How does an antibody hold on to a surface where positive charges crowd around a patch of oily side chains? Charged groups are costly to pull out of water, nonpolar ones gain by being covered, and a binder has to deal with both at once. That was the problem posed by a peptidase S24/S26A/S26B/S26C domain-containing protein from Actinomycetes, whose site combined tryptophans and aliphatic residues on strands with arginines on both strands and loops.

The target, possibly one domain of the full protein, had this sequence: MVGRVFRTRVTGHHRGWRAVTVRGPSMSTALSDDDVVLARFGRSARPGDVVLVRWPARPDQLSVKRAVRPEGALWWVEGDNPFGSTDSRTLGPAEVVAVVTRRLWPRPRRL

The starting binder was this antibody Fv: VH: QITLKESGPTLVKPTQTLTLTCTFSGFSMSTEGAKVSWIRQPPGKALEWLALILSNGFTDNNPSLKSRLTVTKDTSKNQVVLTMTNMDPVDTATYYCARANDYDTFDYWGQGTLVTVSS VL: DIQMTQSPSSLSTSVGDRVTITCRASQGIDKYLAWYQQKPGKAPKLLIYEASNLQSGVASRFSGSGSGTDFTFTISSLQPEDVATYFCQQYDDDDLTFGQGTKLEIK

This is the structural model for those sequences.
Amino acid sequence: MVGRVFRTRVTGHHRGWRAVTVRGPSMSTALSDDDVVLARFGRSARPGDVVLVRWPARPDQLSVKRAVRPEGALWWVEGDNPFGSTDSRTLGPAEVVAVVTRRLWPRPRRL
Amino acid sequence: QITLKESGPTLVKPTQTLTLTCTFSGFSMSTEGAKVSWIRQPPGKALEWLALILSNGFTDNNPSLKSRLTVTKDTSKNQVVLTMTNMDPVDTATYYCARANDYDTFDYWGQGTLVTVSS
Amino acid sequence: DIQMTQSPSSLSTSVGDRVTITCRASQGIDKYLAWYQQKPGKAPKLLIYEASNLQSGVASRFSGSGSGTDFTFTISSLQPEDVATYFCQQYDDDDLTFGQGTKLEIK
Repeated sequence: MVGRVFRTRVTGHHRGWRAVTVRGPSMSTALSDDDVVLARFGRSARPGDVVLVRWPARPDQLSVKRAVRPEGALWWVEGDNPFGSTDSRTLGPAEVVAVVTRRLWPRPRRL
Repeated sequence: QITLKESGPTLVKPTQTLTLTCTFSGFSMSTEGAKVSWIRQPPGKALEWLALILSNGFTDNNPSLKSRLTVTKDTSKNQVVLTMTNMDPVDTATYYCARANDYDTFDYWGQGTLVTVSS
Repeated sequence: DIQMTQSPSSLSTSVGDRVTITCRASQGIDKYLAWYQQKPGKAPKLLIYEASNLQSGVASRFSGSGSGTDFTFTISSLQPEDVATYFCQQYDDDDLTFGQGTKLEIK
């Protein structure tokens, strides 16, 4: 597995429902590259949620991962792809910025 | 000042397709985070959420309506359009369009339009 | 779907009285609950969001509380213009749902 595509810089504090394009394969087979999802910014995560996270080491980039467990104010998160994900196993816990609840495109699907 | 108004037919026969237009002012669908929803209320009954359209044109529809719904927008005209296929008398309701704010609640509503589905 | 159950279904009380309406969700919805007022023939008006936050321009006699599954809406001193039906609505889940409403009347 070579690289992941991250959404570029996020400025300000988003709140509410947003459509977000998934980049990279780390959430295969739950989500694929170029899937469009409904993200709910400013919401608290629960274990098992699909989430958008910000890494302390890479604060300008967001990743789509699965929330495993809280670790203080941060979350241990992992990609669903068994063949590659750069996630908390490498980067440590991350800040959850949104909960992802539904794929909107190419076909609607609950997550 | 934000306003929304629903327009379209008030009487539709069973099996026909309903097309309703929401025309609004005071905000634009070009603004990041702008959202418009369609919501209906059968006479004397609870409100039912139908669909949400986001500023980038993606939609989230109530799954109970089995893809009968299509929502589109025309940003330059400040319009959002609901199309609902295969109308049935149980679809008789007042249809509203409403803006969802950044807290995802509906802070501005149109006056509503009653659509009657009858032979 | 998350079911929203309101109680009571109707309420008749006097001007100046304290009014309490409850809303119960079939599963936890955190604080993601709104309250609306709807007068006959009119669209709903947003009163409260996030369970307890008063919408701008709404009279301070209206308040809300609760989290999780149990929520309360209160009118501290009923006014004649408060005759309406009141609805709760959850927006924790993508499939938005509304309570059946509580019809409030003046004796």

Every structure and every effect on binding described here was predicted by computation, and none was measured. H: and L: mark the antibody's heavy and light chains, and residues without a prefix belong to the target. Numbering runs sequentially along each chain and follows no antibody convention. Each mutant was built on, and compared with, the best design up to that point, which I call the template.

The first mutation was H:Y103W, in CDR-H3, where H:Tyr103 lay against Arg15 in a target loop. It was predicted to be very harmful. The mutant could not be placed on the target with confidence, so there were no new contacts to interpret. Tryptophan kept the aromatic character, but it may have been a poor match for a spot that suited tyrosine's size and shape.

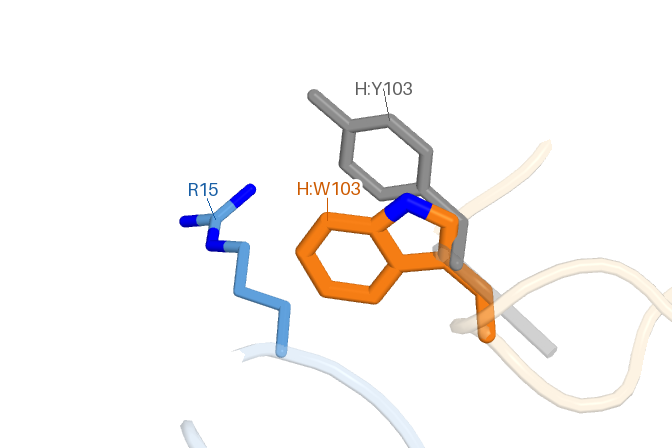
H:Y103W is shown beside the target's Arg15, with the old side chain in gray, the new one in orange and the target in blue. These views use one predicted model apiece and draw its polar contacts as dashes; the discussion ignores those that don't recur across predictions.

H:Y103D replaced that same ring, resting on Arg15, with a short acidic side chain. This mutant was a far poorer predicted binder, and it too lacked a trustworthy bound structure. An acid beside an arginine sounds attractive, but aspartate offers no broad face for the arginine to lie against. Together, these mutants suggested that neither aromaticity nor opposite charge was enough to stand in for tyrosine.

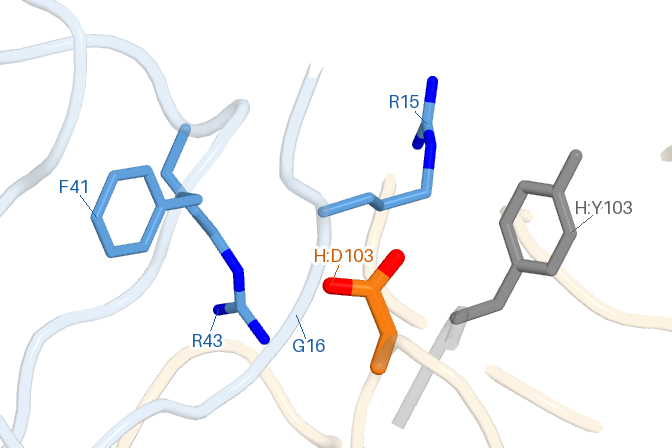
H:Y103D is laid onto the template's pose, near the target's Arg15, Gly16, Phe41 and Arg43.

In CDR-H1, H:K35I changed a lysine that touched Trp17, on a target strand, and sat close to Arg18. The mutation was expected to enhance affinity, and the mutant became the template. H:Ile35 still met Trp17. The likely gain came from keeping nonpolar contact with the indole ring while removing a positive charge from the neighborhood of another.

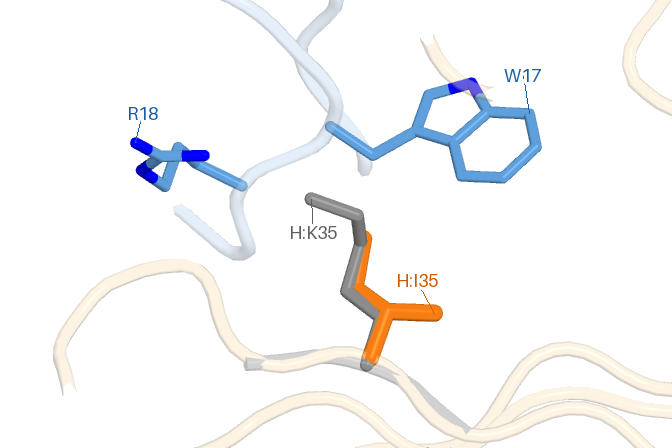
H:K35I appears with Trp17 and Arg18 of the target.

Back in CDR-H3, H:D102Q put a neutral amide in place of an aspartate whose backbone was hydrogen-bonded to the backbone of Gly16. Predicted binding was about the same, and the template was kept. H:Gln102 made the same bond, which probably explained the tolerance, since a link between main chains need not depend on the side chain.

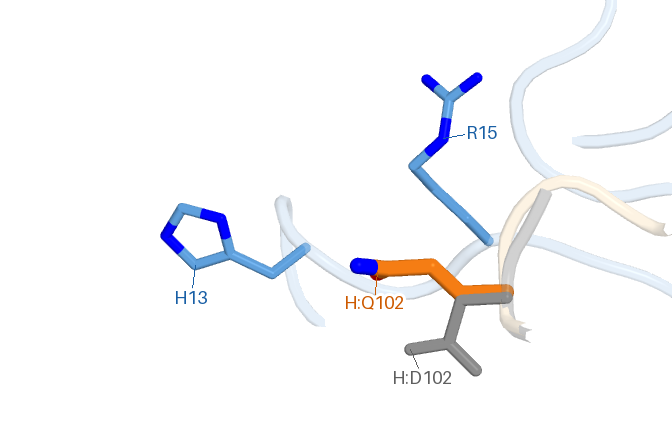
H:D102Q is drawn near the target's His13 and Arg15.

On the light chain, L:D92L altered CDR-L3. There L:Asp92 formed a salt bridge with Arg46, along with backbone hydrogen bonds to Arg40 and Arg43. The predicted effect was negative. Of those links, L:Leu92 retained only the one to Arg43, although H:Asp104 gained a salt bridge with Arg40. Leucine presumably had little to offer a cluster of arginines that an acid could pair with, and the aspartate stayed.

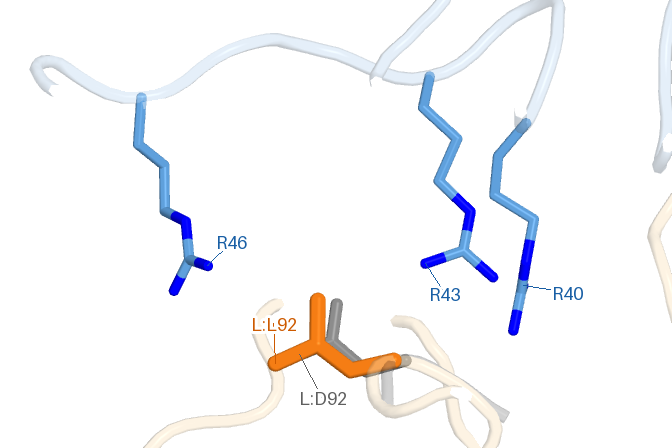
L:D92L is seen among the target's Arg40, Arg43 and Arg46.

H:N61D introduced an acid in CDR-H2, where H:Asn61 only grazed Arg102. It was predicted to be harmless but of no real benefit, and was not carried forward. H:Asp61 remained just as marginal, while H:Lys66 picked up a contact with Pro108. The added charge was probably too peripheral to matter.

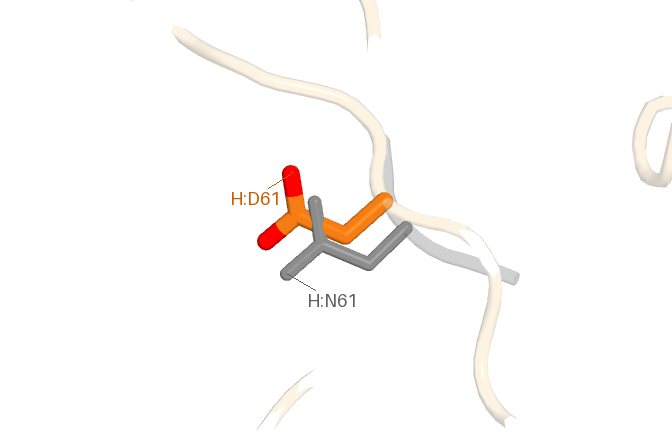
H:N61D is shown with no target residue close enough to be drawn.

One position earlier, H:D60V exchanged an acid for a small branched hydrocarbon. H:Asp60 had leaned on Arg102 and Leu104 and formed a salt bridge with that arginine. The mutant was a better predicted binder and took over as the template. H:Val60 now reached Trp17. Around it, H:Phe58 met Leu104, H:Glu32 met Arg18 and H:Asp104 paired with Arg40, while H:Ala100 lost touch with Trp17. Apparently, nonpolar packing near the tryptophan and the accompanying adjustments outweighed the lost salt bridge. A charge pair does not always repay the cost of shedding its water.

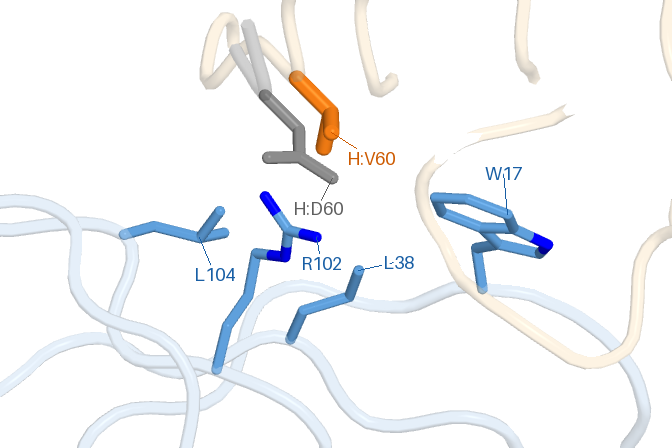
H:D60V is pictured with the target's Trp17, Leu38, Arg102 and Leu104.

H:E32V made a similar exchange in CDR-H1, where H:Glu32 lay along Arg18 and formed a salt bridge with it. This was expected neither to help nor to hurt, so the glutamate remained. H:Val32 preserved the contact without the charge pairing, which suggested that this salt bridge contributed little on balance.

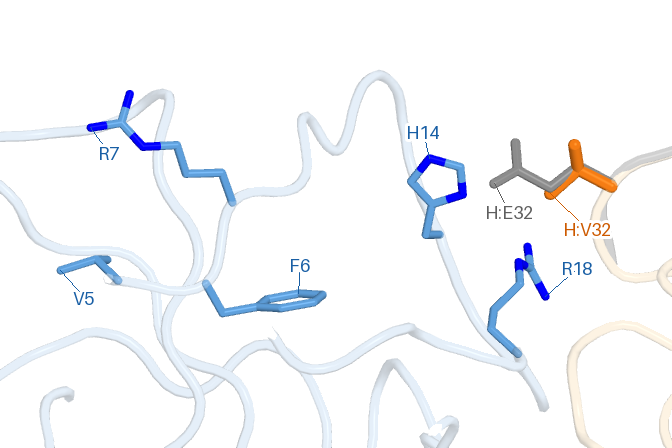
H:E32V is shown with nearby target residues, including Arg7, His14 and Arg18.

L:D94R reversed a charge in CDR-L3. L:Asp94 was nestled against Trp17, Leu38, Thr101 and Arg102, with salt bridges to Arg40 and Arg102 and a hydrogen bond to Thr101. The mutation was expected to reduce affinity sharply. L:Arg94 made none of those contacts and ended up near the like charge of Arg110. Elsewhere, L:Asp92 gained a backbone hydrogen bond to Arg40, but H:Glu32 left Arg18 and H:Asp104 lost its bridge to Arg40. A long cation most likely could not occupy a niche between arginines that had suited a short anion.

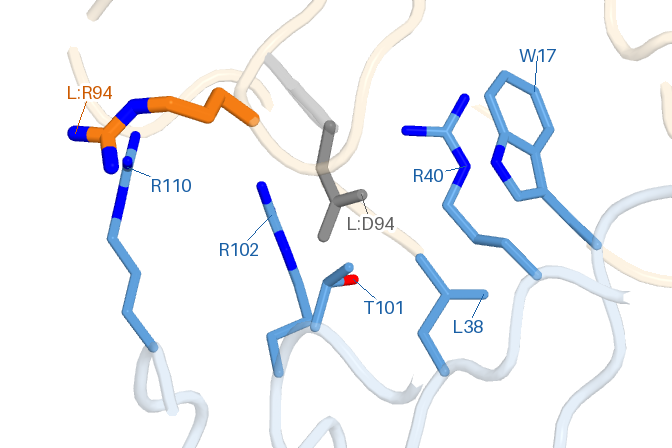
L:D94R is drawn with the target's Trp17, Leu38, Arg40, Thr101, Arg102 and Arg110.

H:I35V trimmed one carbon from the CDR-H1 isoleucine that rested on Trp17. It was predicted to be helpful, and the template now carried valine there. H:Val35 still touched Trp17, H:Ala100 regained its contact with that ring, and H:Leu54 reached Leu38. In exchange, H:Asp104 lost a hydrogen bond to Trp17 and its salt bridge with Arg43, and L:Asp94 drew away from Trp17. Perhaps the smaller side chain, uncharged like isoleucine, let its nonpolar neighbors settle closer to the target.

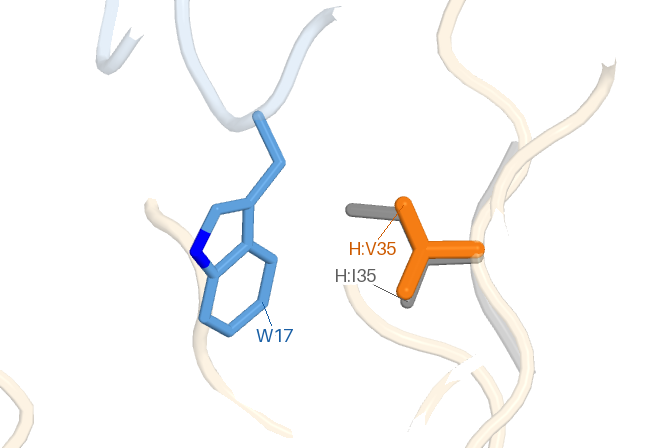
H:I35V appears next to the target's Trp17.

In CDR-H2, H:T59I changed a threonine that only brushed Leu104. The predicted effect was neutral, and the template stood. H:Ile59 made no more of that contact, while H:Asp104 recovered its bridge to Arg43 and H:Leu54 slipped off Leu38. Extra hydrocarbon seemed to earn nothing where it could hardly reach the target.

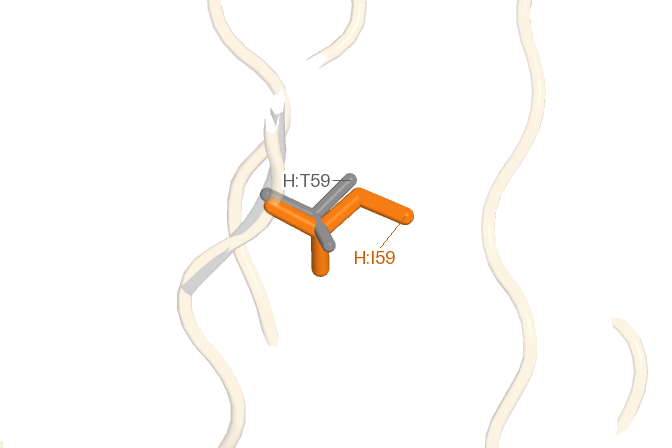
H:T59I is pictured without target residues, none being near enough to include.

In the same loop, H:N56T replaced an asparagine in slight contact with Ala19. The mutant was about as good a predicted binder as the template and was not adopted. H:Thr56 did sit more fully against Ala19, but covering so small a side chain may have been worth little.

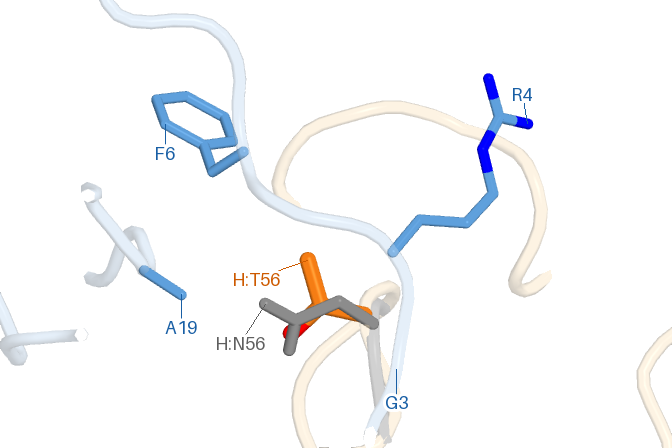
H:N56T is seen with the target's Gly3, Arg4, Phe6 and Ala19.

H:E32D shortened the CDR-H1 glutamate, which in this template touched Arg18 without a salt bridge. Affinity was expected to stay much the same, and the glutamate was again retained. H:Asp32 did form a salt bridge with Arg18. Since neither removing nor creating that pairing had moved the prediction, the position appeared to be permissive.

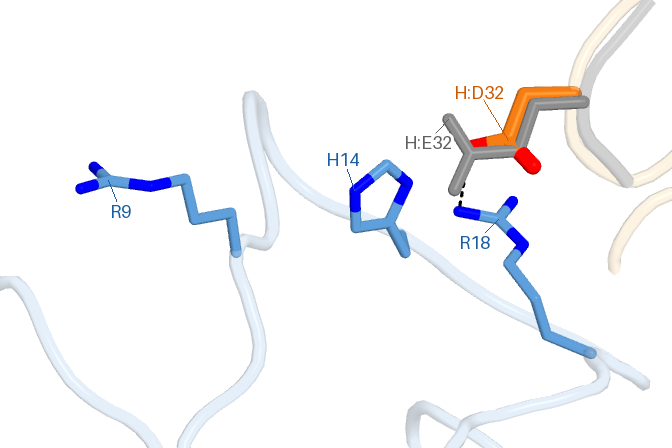
H:E32D is shown near Arg9, His14 and Arg18 of the target.

H:L52D placed an acid in CDR-H2 where H:Leu52 had pressed against Trp17. This mutation was expected to hurt badly. H:Asp52 still touched the ring, but contacts were lost between H:Leu54 and Leu38, H:Ala100 and Trp17, and H:Asp104 and Gly16. H:Asp104 did gain a hydrogen bond to Trp17 and a salt bridge with Arg43. The probable penalty was burying a carboxylate against a nonpolar surface, however positive the surrounding site.

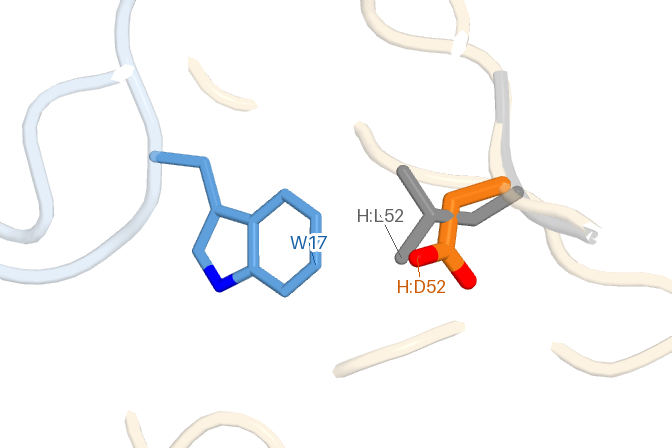
H:L52D is drawn beside the target's Trp17.

H:F58N substituted a small amide for the CDR-H2 ring that spanned Val36, Leu104 and Trp105. It was predicted to be harmless, though no improvement, and the template kept its phenylalanine. H:Asn58 touched only Leu104. The contacts did not explain why losing that much packing cost so little.

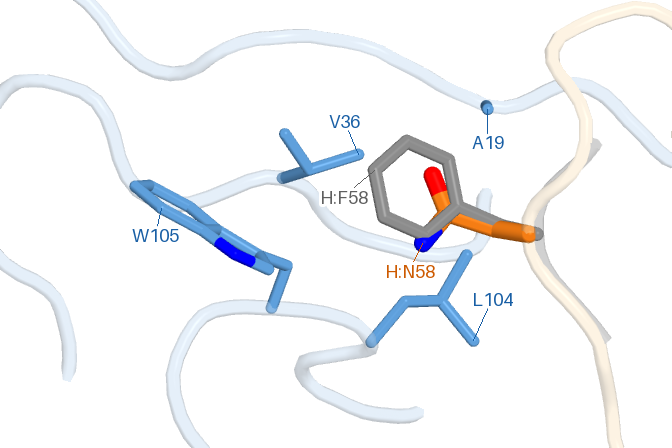
H:F58N appears with the target's Ala19, Val36, Leu104 and Trp105.

The best design overall was therefore H:K35V+H:D60V, a far better predicted binder than the starting antibody, with a confidently modelled interface.

Its sequence was: VH: QITLKESGPTLVKPTQTLTLTCTFSGFSMSTEGAVVSWIRQPPGKALEWLALILSNGFTVNNPSLKSRLTVTKDTSKNQVVLTMTNMDPVDTATYYCARANDYDTFDYWGQGTLVTVSS VL: DIQMTQSPSSLSTSVGDRVTITCRASQGIDKYLAWYQQKPGKAPKLLIYEASNLQSGVASRFSGSGSGTDFTFTISSLQPEDVATYFCQQYDDDDLTFGQGTKLEIK

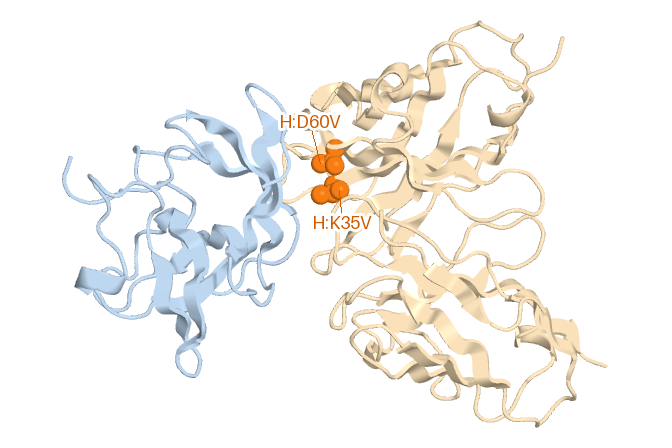
The whole final complex is shown with the target in pale blue, the binder in pale orange and the side chains changed by H:K35V+H:D60V as orange spheres.

So what did this target want from a binder? Around Trp17 and its neighboring strands, the predictions favored nonpolar side chains of modest size. These were valine over isoleucine over lysine at H:35, leucine at H:52, and valine at H:60, which in the final model lay against Arg102. H:Ala100 and L:Leu96 also covered the tryptophan, though neither was varied. Toward the arginines, the predictions favored acids in CDR-L3, notably L:Asp94 between Arg40 and Arg102 and L:Asp92 beside Arg43 and Arg46, together with tyrosine at H:103 against Arg15. Other acids, including L:Asp93, L:Asp95 and H:Asp104, made modelled salt bridges whose worth went untested, while H:32, H:56, H:58, H:59, H:61 and H:102 tolerated the replacements tried.

The predictions argued against charge at H:35, H:52 or H:60, against leucine at L:92 or arginine at L:94, and against trading H:Tyr103 for a bulkier ring or an acid. They favored a binder that covered the tryptophan with compact hydrocarbon and placed its negative charges where the arginines clustered.